Researcher: The target is 60S ribosomal protein L12 from Euplotidae, or possibly one domain of it.

Target sequence: MGGKGKDEPAESKFIYMKVVGGEPVAAATLAPKCGPLGMPPKKVGDDITNATKDWKSIKVPVEVEVVNRQITVRVLPSASSLIQKALGKAPRVRPRDKETHYTHEGNLDFEAIVDIAKQLEHKSMAKTFAGTVKQILGTCNSIGITVDGHSGKDAQALLEKGHWNLPN

Starting minibinder: SRELRRLLRRARRLRRRVDRRFDEIRRRFPGDAIDSPEYDREFDAALDRLFELERLQDEYAEMRREERRRRRRRGR

Backbone model:
Amino acid sequence: MGGKGKDEPAESKFIYMKVVGGEPVAAATLAPKCGPLGMPPKKVGDDITNATKDWKSIKVPVEVEVVNRQITVRVLPSASSLIQKALGKAPRVRPRDKETHYTHEGNLDFEAIVDIAKQLEHKSMAKTFAGTVKQILGTCNSIGITVDGHSGKDAQALLEKGHWNLPN
Amino acid sequence: SRELRRLLRRARRLRRRVDRRFDEIRRRFPGDAIDSPEYDREFDAALDRLFELERLQDEYAEMRREERRRRRRRGR
Repeated sequence: MGGKGKDEPAESKFIYMKVVGGEPVAAATLAPKCGPLGMPPKKVGDDITNATKDWKSIKVPVEVEVVNRQITVRVLPSASSLIQKALGKAPRVRPRDKETHYTHEGNLDFEAIVDIAKQLEHKSMAKTFAGTVKQILGTCNSIGITVDGHSGKDAQALLEKGHWNLPN
Repeated sequence: SRELRRLLRRARRLRRRVDRRFDEIRRRFPGDAIDSPEYDREFDAALDRLFELERLQDEYAEMRREERRRRRRRGR
């Protein structure tokens, strides 16, 4: 009897939602998602808040897995979430010039981009590490964060020209 | 595979919408207008679209890895 996979059919059920890390999750938001699964919204919300404490004030996607009436909360790190965490605050556009629209007030060292790429490499659409870095620079460009003072798009061009050495 | 191509097309369309949305926000909220609740709501909505894009990219990558795993088992 021991050790066999006789937990069939222990199927996982999932809730996917976006939360502000470390903050309480409104019961009204949780109740419709928790009711069909028989889970108390207060407990699920408390577990989400606990699991996201390292993401304070950052909006992050989470996965709540329910198996055999037990829950596991996972933060699903994304490029945009990791960029925001590296900045220490949510990105904002802060234009100071009426003729040009500045990108977000925020800049990351290229080394930070490499660290983010290492965290995301396992699920990247890109076939190479350089491709993963390029995707993250594209996200920087979208949200307006500069890398070593360059726009995300300009940083992509510099990467392709060999401006930075990548770890391999 | 046909499913991978559909995911890729969806991701490309969503990327264009996301980039356009952020460009619009930057145009609508110049200067000190970014210190408003309206800016925060609009930025958060655009970020939600970016999260959707990132989820599609994850699905693409996972499906591609699973297809490669199946082909490796068949072809050795």

Modeller: All structures and outcomes here are computed, so experiments might show something different.

Researcher: Does the binder's Glu54Arg mutant hold the target more tightly than the starting design?

Modeller: Seemingly not; its predicted grip loosens greatly. Glu54, in the binder's second helix, hydrogen-bonds to the target's Ser78 and Ser80, including the Ser80 backbone. With arginine, no reliable binding arrangement emerges. A long, positive hydrogen-bond donor is probably a poor replacement for a carboxylate that accepts those bonds.

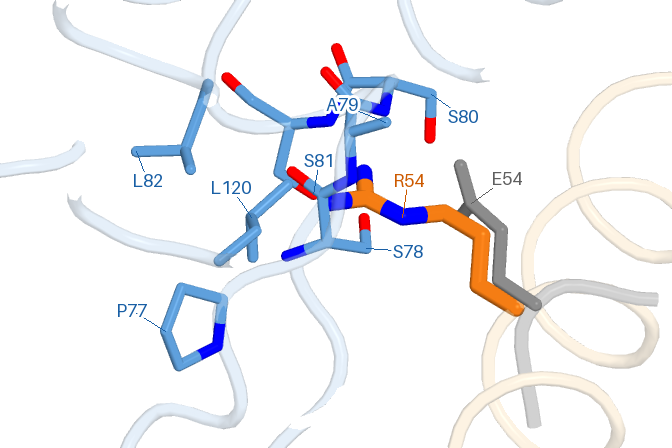
Glu54Arg is overlaid on the earlier design's pose near target Ser78 and Ser80, with the old side chain gray, the new one orange and target residues blue. These views use one predicted model apiece and draw its polar contacts as dashes; the description keeps to bonds found in a majority of the models.

Researcher: True or false: Glu52Asp would outperform the starting design.

Modeller: True, it is predicted to bind better. Glu52, also in the second helix, has no lasting target contact, whereas Asp52 forms a salt bridge with the target's Lys18. The shorter side chain may position the charge better. Elsewhere, binder Ile34 and Asp40 gain polar contacts with target Arg94, some contacts with target Arg92 and Val93 disappear, and binder Arg49 comes near the similarly charged Lys18. This becomes the best design so far, and Asp52 carries forward.

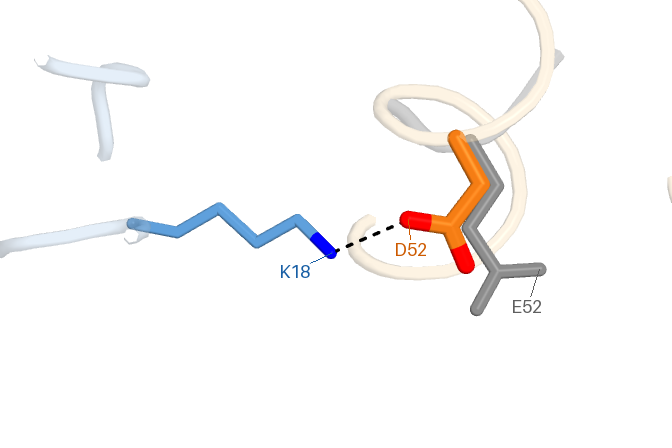
Glu52Asp is shown with target Lys18.

Researcher: Would you classify Phe29Ala as affinity-enhancing, affinity-reducing or neutral?

Modeller: Affinity-reducing, by prediction. Neither side chain at this binder loop position keeps a contact with the target. Binder Ile34 loses its backbone hydrogen bond to target Arg94, while binder Glu54 gains one to the target's Ala79 backbone. The ring may support the loop's shape, but the contacts leave the cause uncertain.

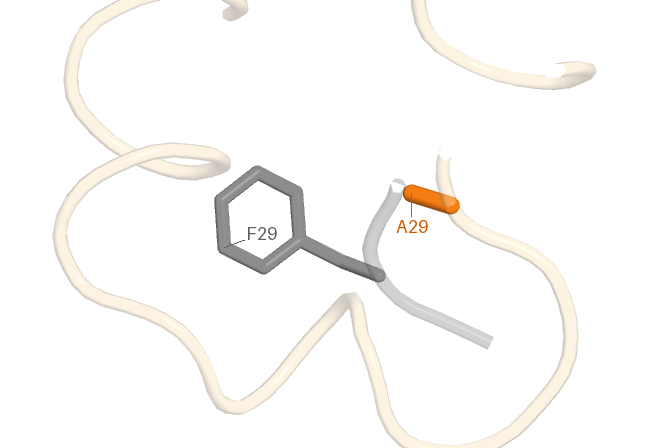
Phe29Ala is shown, with no target residue near enough to draw.

Researcher: How do you rate Gln57Asn for binding?

Modeller: Neutral, most likely, in the model. Both amides rest against the target's Met125 from the second helix, so the shorter one apparently reaches well enough. The binder loses polar contacts with target Arg94, and its Ile34 now lies against target Tyr102. With no net gain, Gln57 stays.

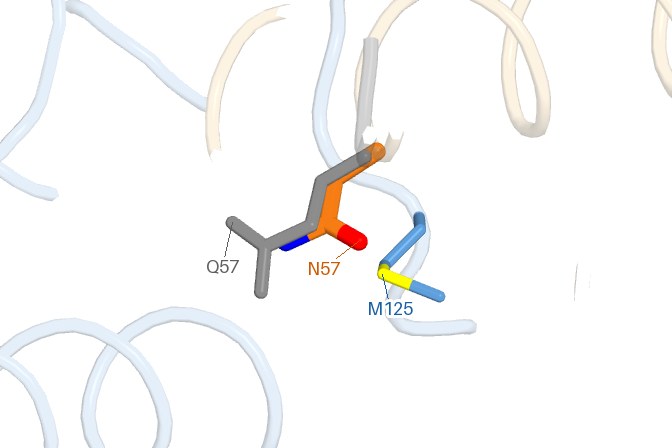
Gln57Asn is shown with target Met125.

Researcher: How does binding shift, if at all, with Asp58Glu?

Modeller: Predicted binding stays about level. Either acid at this second-helix position lies against the target's Lys123 and forms a salt bridge with it. Lysine's flexibility probably accommodates both lengths. The design keeps Asp58.

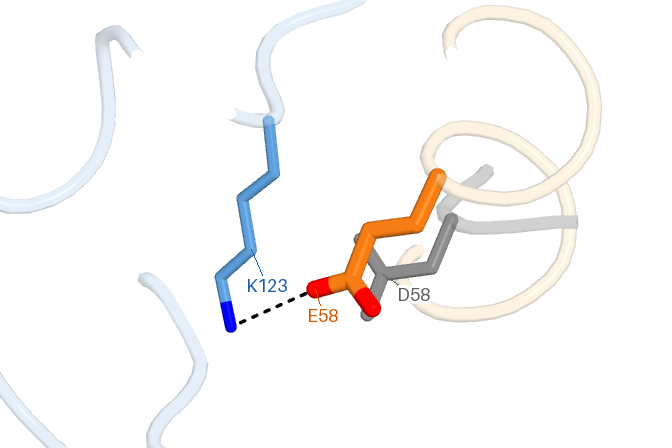
Asp58Glu is shown with target Lys123.

Researcher: Would Asp52Phe be preferred over the best design so far?

Modeller: No, the Asp52 design is expected to bind better. Phenylalanine gives up the salt bridge to target Lys18 and finds no stable contact in exchange. Binder Arg49 no longer sits close to that lysine, but any relief from repulsion seems insufficient to compensate.

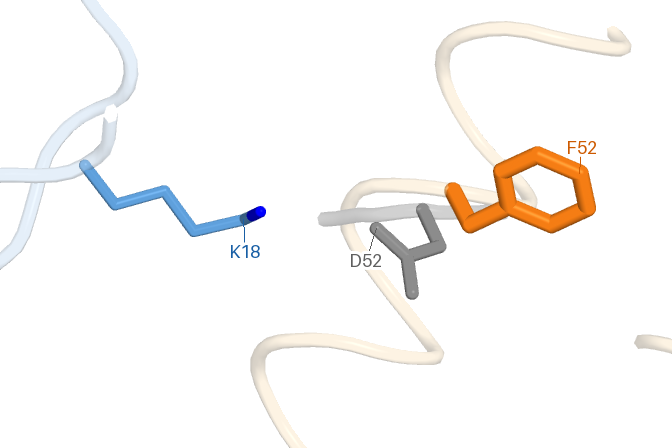
Asp52Phe is shown with target Lys18.

Researcher: Does the Val18Asn mutant grip the target more tightly?

Modeller: Seemingly not; the modelled grip loosens. Neither residue at this position in the binder's first helix engages the target consistently. However, binder Arg15 loses its hydrogen bond to target Ser142, and binder Leu50 comes away from target Ser80. New polar contacts with target Arg92 and Ala79 do not make up the difference. A polar side chain may disturb how the binder's helices fit together.

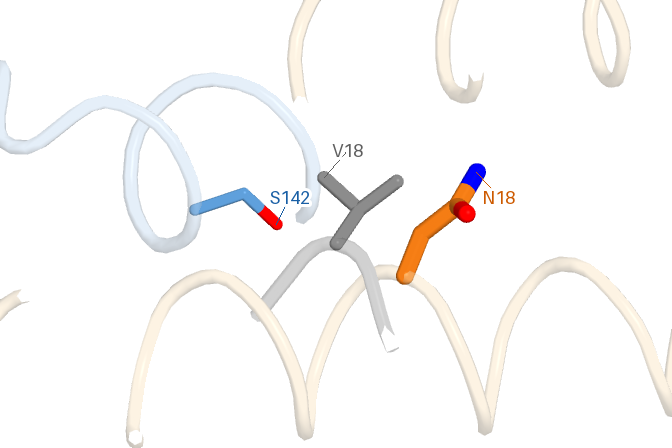
Val18Asn is shown with target Ser142.

Researcher: True or false: Asp52Tyr would beat the best design so far.

Modeller: False, it is predicted to underperform. Like phenylalanine, tyrosine loses the salt bridge to target Lys18, and its hydroxyl finds no regular partner there. Together with the earlier glutamate, this suggests that the position rewards a negative charge at the right reach.

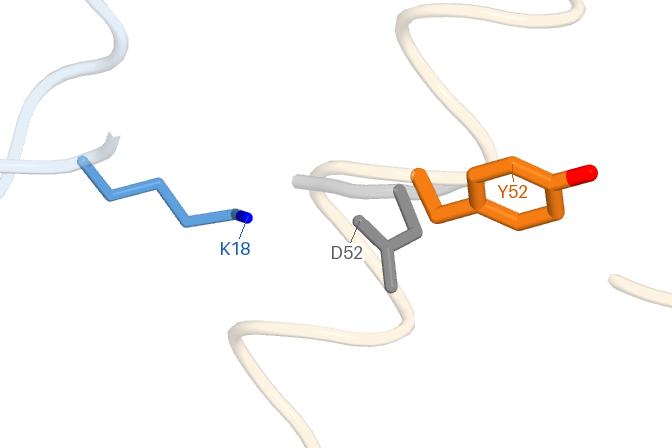
Asp52Tyr is shown with target Lys18.

Researcher: Is Arg26Tyr affinity-enhancing, affinity-reducing or neutral?

Modeller: It is computed to reduce affinity. Arg26, in the first helix, hydrogen-bonds to the backbone of target Ser142, while tyrosine bonds to the backbone of neighbouring Ile143. Arginine's flexible, charged donor may suit this spot better than a hydroxyl on a rigid ring, although the exchange alone doesn't establish why.

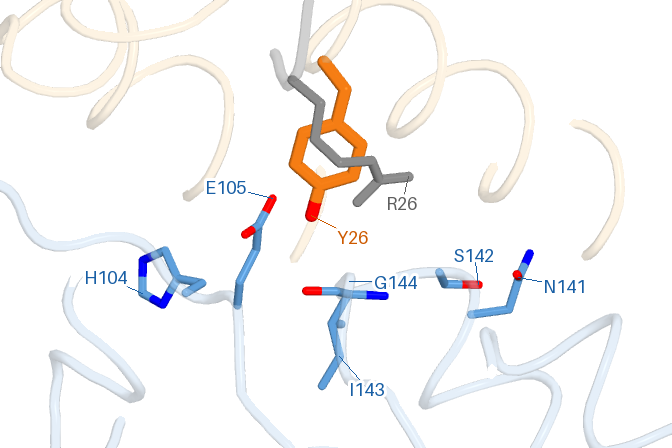
Arg26Tyr is shown with target residues including Ser142 and Ile143.

Researcher: What is your rating of Glu54Gln?

Modeller: Most likely very harmful to predicted binding. Glutamine still touches target Ser78, but the hydrogen bonds to Ser78 and Ser80 are gone. So are the binder's Asp52 salt bridge to target Lys18 and its Ile34 backbone bond to target Arg94. Since glutamine is nearly the same size as glutamate, the charged pair of accepting oxygens appears to be what matters.

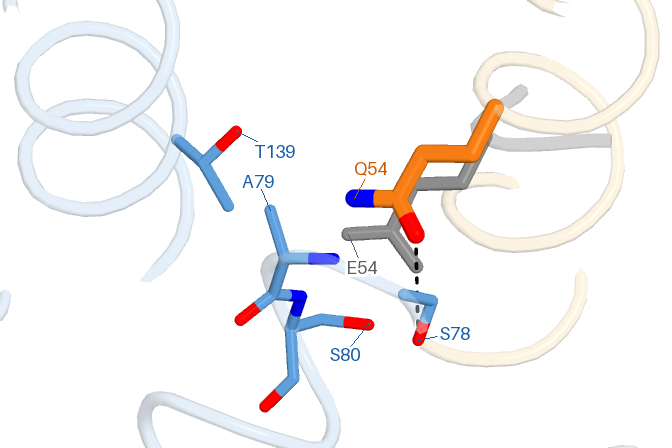
Glu54Gln is shown with target Ser78, Ala79, Ser80 and Thr139.

Researcher: Can you tell me whether binding shifts with Phe51Glu?

Modeller: It shifts sharply downward in the prediction. From the second helix, Phe51 lies against the target's Lys18, Lys59 and Pro61. Glutamate gains a salt bridge to Lys18 and a hydrogen bond to target Ser80, but leaves Lys59 and Pro61. The binder also loses its Asp44 salt bridge to Lys59 and its Leu50 contact with Ser80. Lysines have long nonpolar stems, and covering those and the proline with a ring seems worth more here than another charge pair.

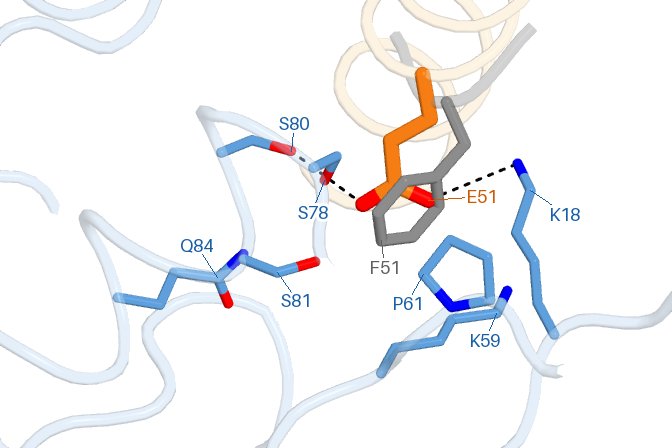
Phe51Glu is shown with target residues including Lys18, Lys59, Pro61 and Ser80.

Researcher: Would Glu54Met be favored over the best design so far for engaging the target?

Modeller: No, the Glu54 design is predicted to bind far better. The methionine mutant has no dependable placement on the target. Its side chain offers similar length, but cannot reproduce the carboxylate's hydrogen bonds to target Ser78 and Ser80. Arginine, glutamine and methionine all point to a need for the acid itself.

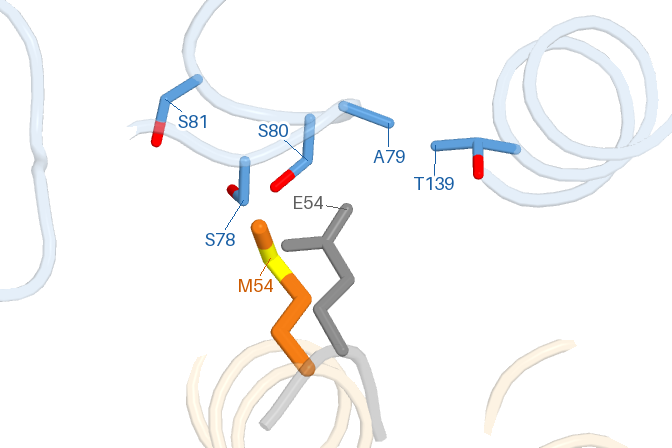
Glu54Met is overlaid on the earlier design's pose near target Ser78 and Ser80.

Researcher: Does Leu47Asn give a tighter hold?

Modeller: Seemingly not; the computed hold weakens. Leu47, in the second helix, only grazes the target's Lys59, Ser80 and Gln84. Asparagine makes a hydrogen bond to Ser80, but binder Glu54 loses its bonds to that serine, and binder Leu50 loses contact with it too. The new amide may compete with a more valuable partner, and added hydrogen bonds to target Asn141 and His101 do not offset the loss.

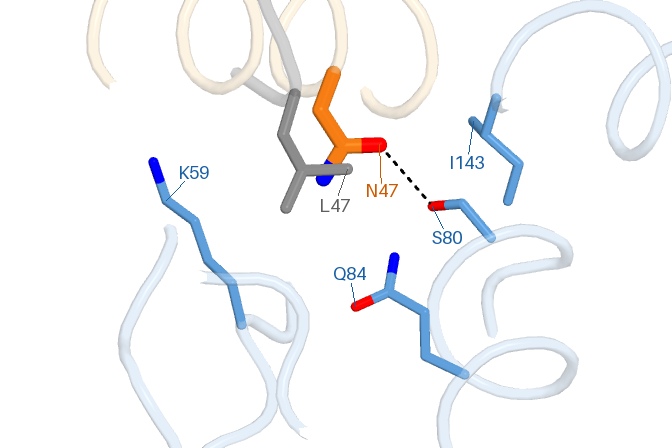
Leu47Asn is shown with target Lys59, Ser80, Gln84 and Ile143.

Researcher: True or false: Tyr39Phe would bind better than the best design so far.

Modeller: False, the prediction is weaker binding. Both rings sit against target His104 from the binder's second helix. The substitution removes only a hydroxyl, and the contacts don't explain the decline.

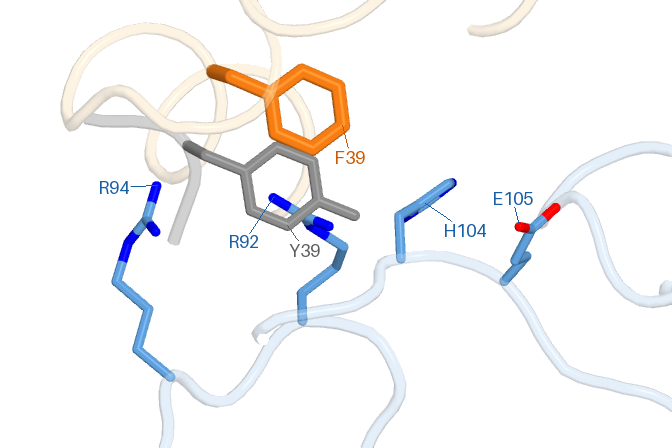
Tyr39Phe is shown with target Arg92, Arg94, His104 and Glu105.

Researcher: How would you classify the effect of Ile34Arg on affinity?

Modeller: Affinity-enhancing, according to the model. Ile34, in the binder's loop, hydrogen-bonds to target Arg94 through its backbone. Arginine trades that for a salt bridge with target Glu105, probably because its long, positive side chain can reach an acid that isoleucine cannot pair with. This substitution is kept.

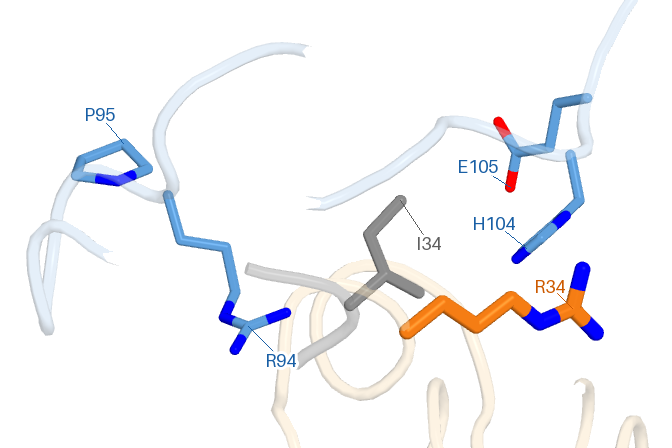
Ile34Arg is shown with target Arg94, Pro95, His104 and Glu105.

Researcher: Which design comes out best overall?

Modeller: Ile34Arg+Glu52Asp, which has a confidently modelled interface and is predicted to bind far better than the start.

Final sequence: SRELRRLLRRARRLRRRVDRRFDEIRRRFPGDARDSPEYDREFDAALDRLFDLERLQDEYAEMRREERRRRRRRGR

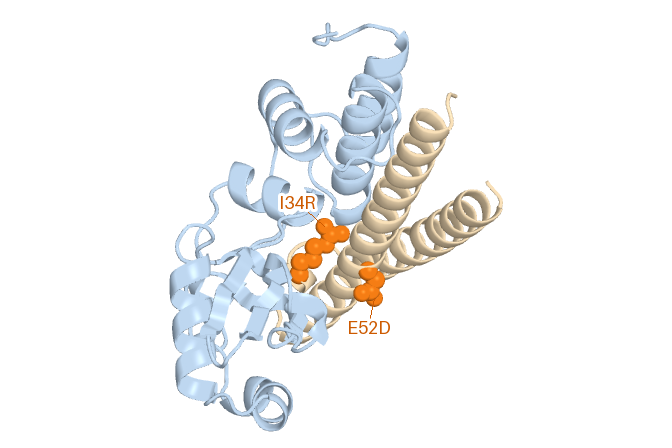
The final complex has the target in pale blue, the binder in pale orange and the side chains that differ from the start as orange spheres.

Researcher: What does this target want from a binder?

Modeller: Above all, the predictions favor two residues in the binder's second helix: glutamate at 54, accepting hydrogen bonds from target Ser78 and Ser80, and phenylalanine at 51, covering target Lys18, Lys59 and Pro61. Around them, they favor well-placed opposite charges: binder Asp52 for target Lys18, binder Arg34 for target Glu105, and either acid at binder position 58 for target Lys123. Either amide serves at binder position 57, against target Met125. Binder Asp44 and Asp48 also pair with target Lys59, and binder Arg15 and Asp19 bond to target Ser142, though no substitution tests them directly.

The predictions also favor keeping the binder's Arg26 and Tyr39, along with Val18 and Phe29, which may support its shape. They argue against aromatic rings at 52, a polar residue at 47 that competes for target Ser80, and especially trading the ring at 51 for an acid or giving up the carboxylate at 54.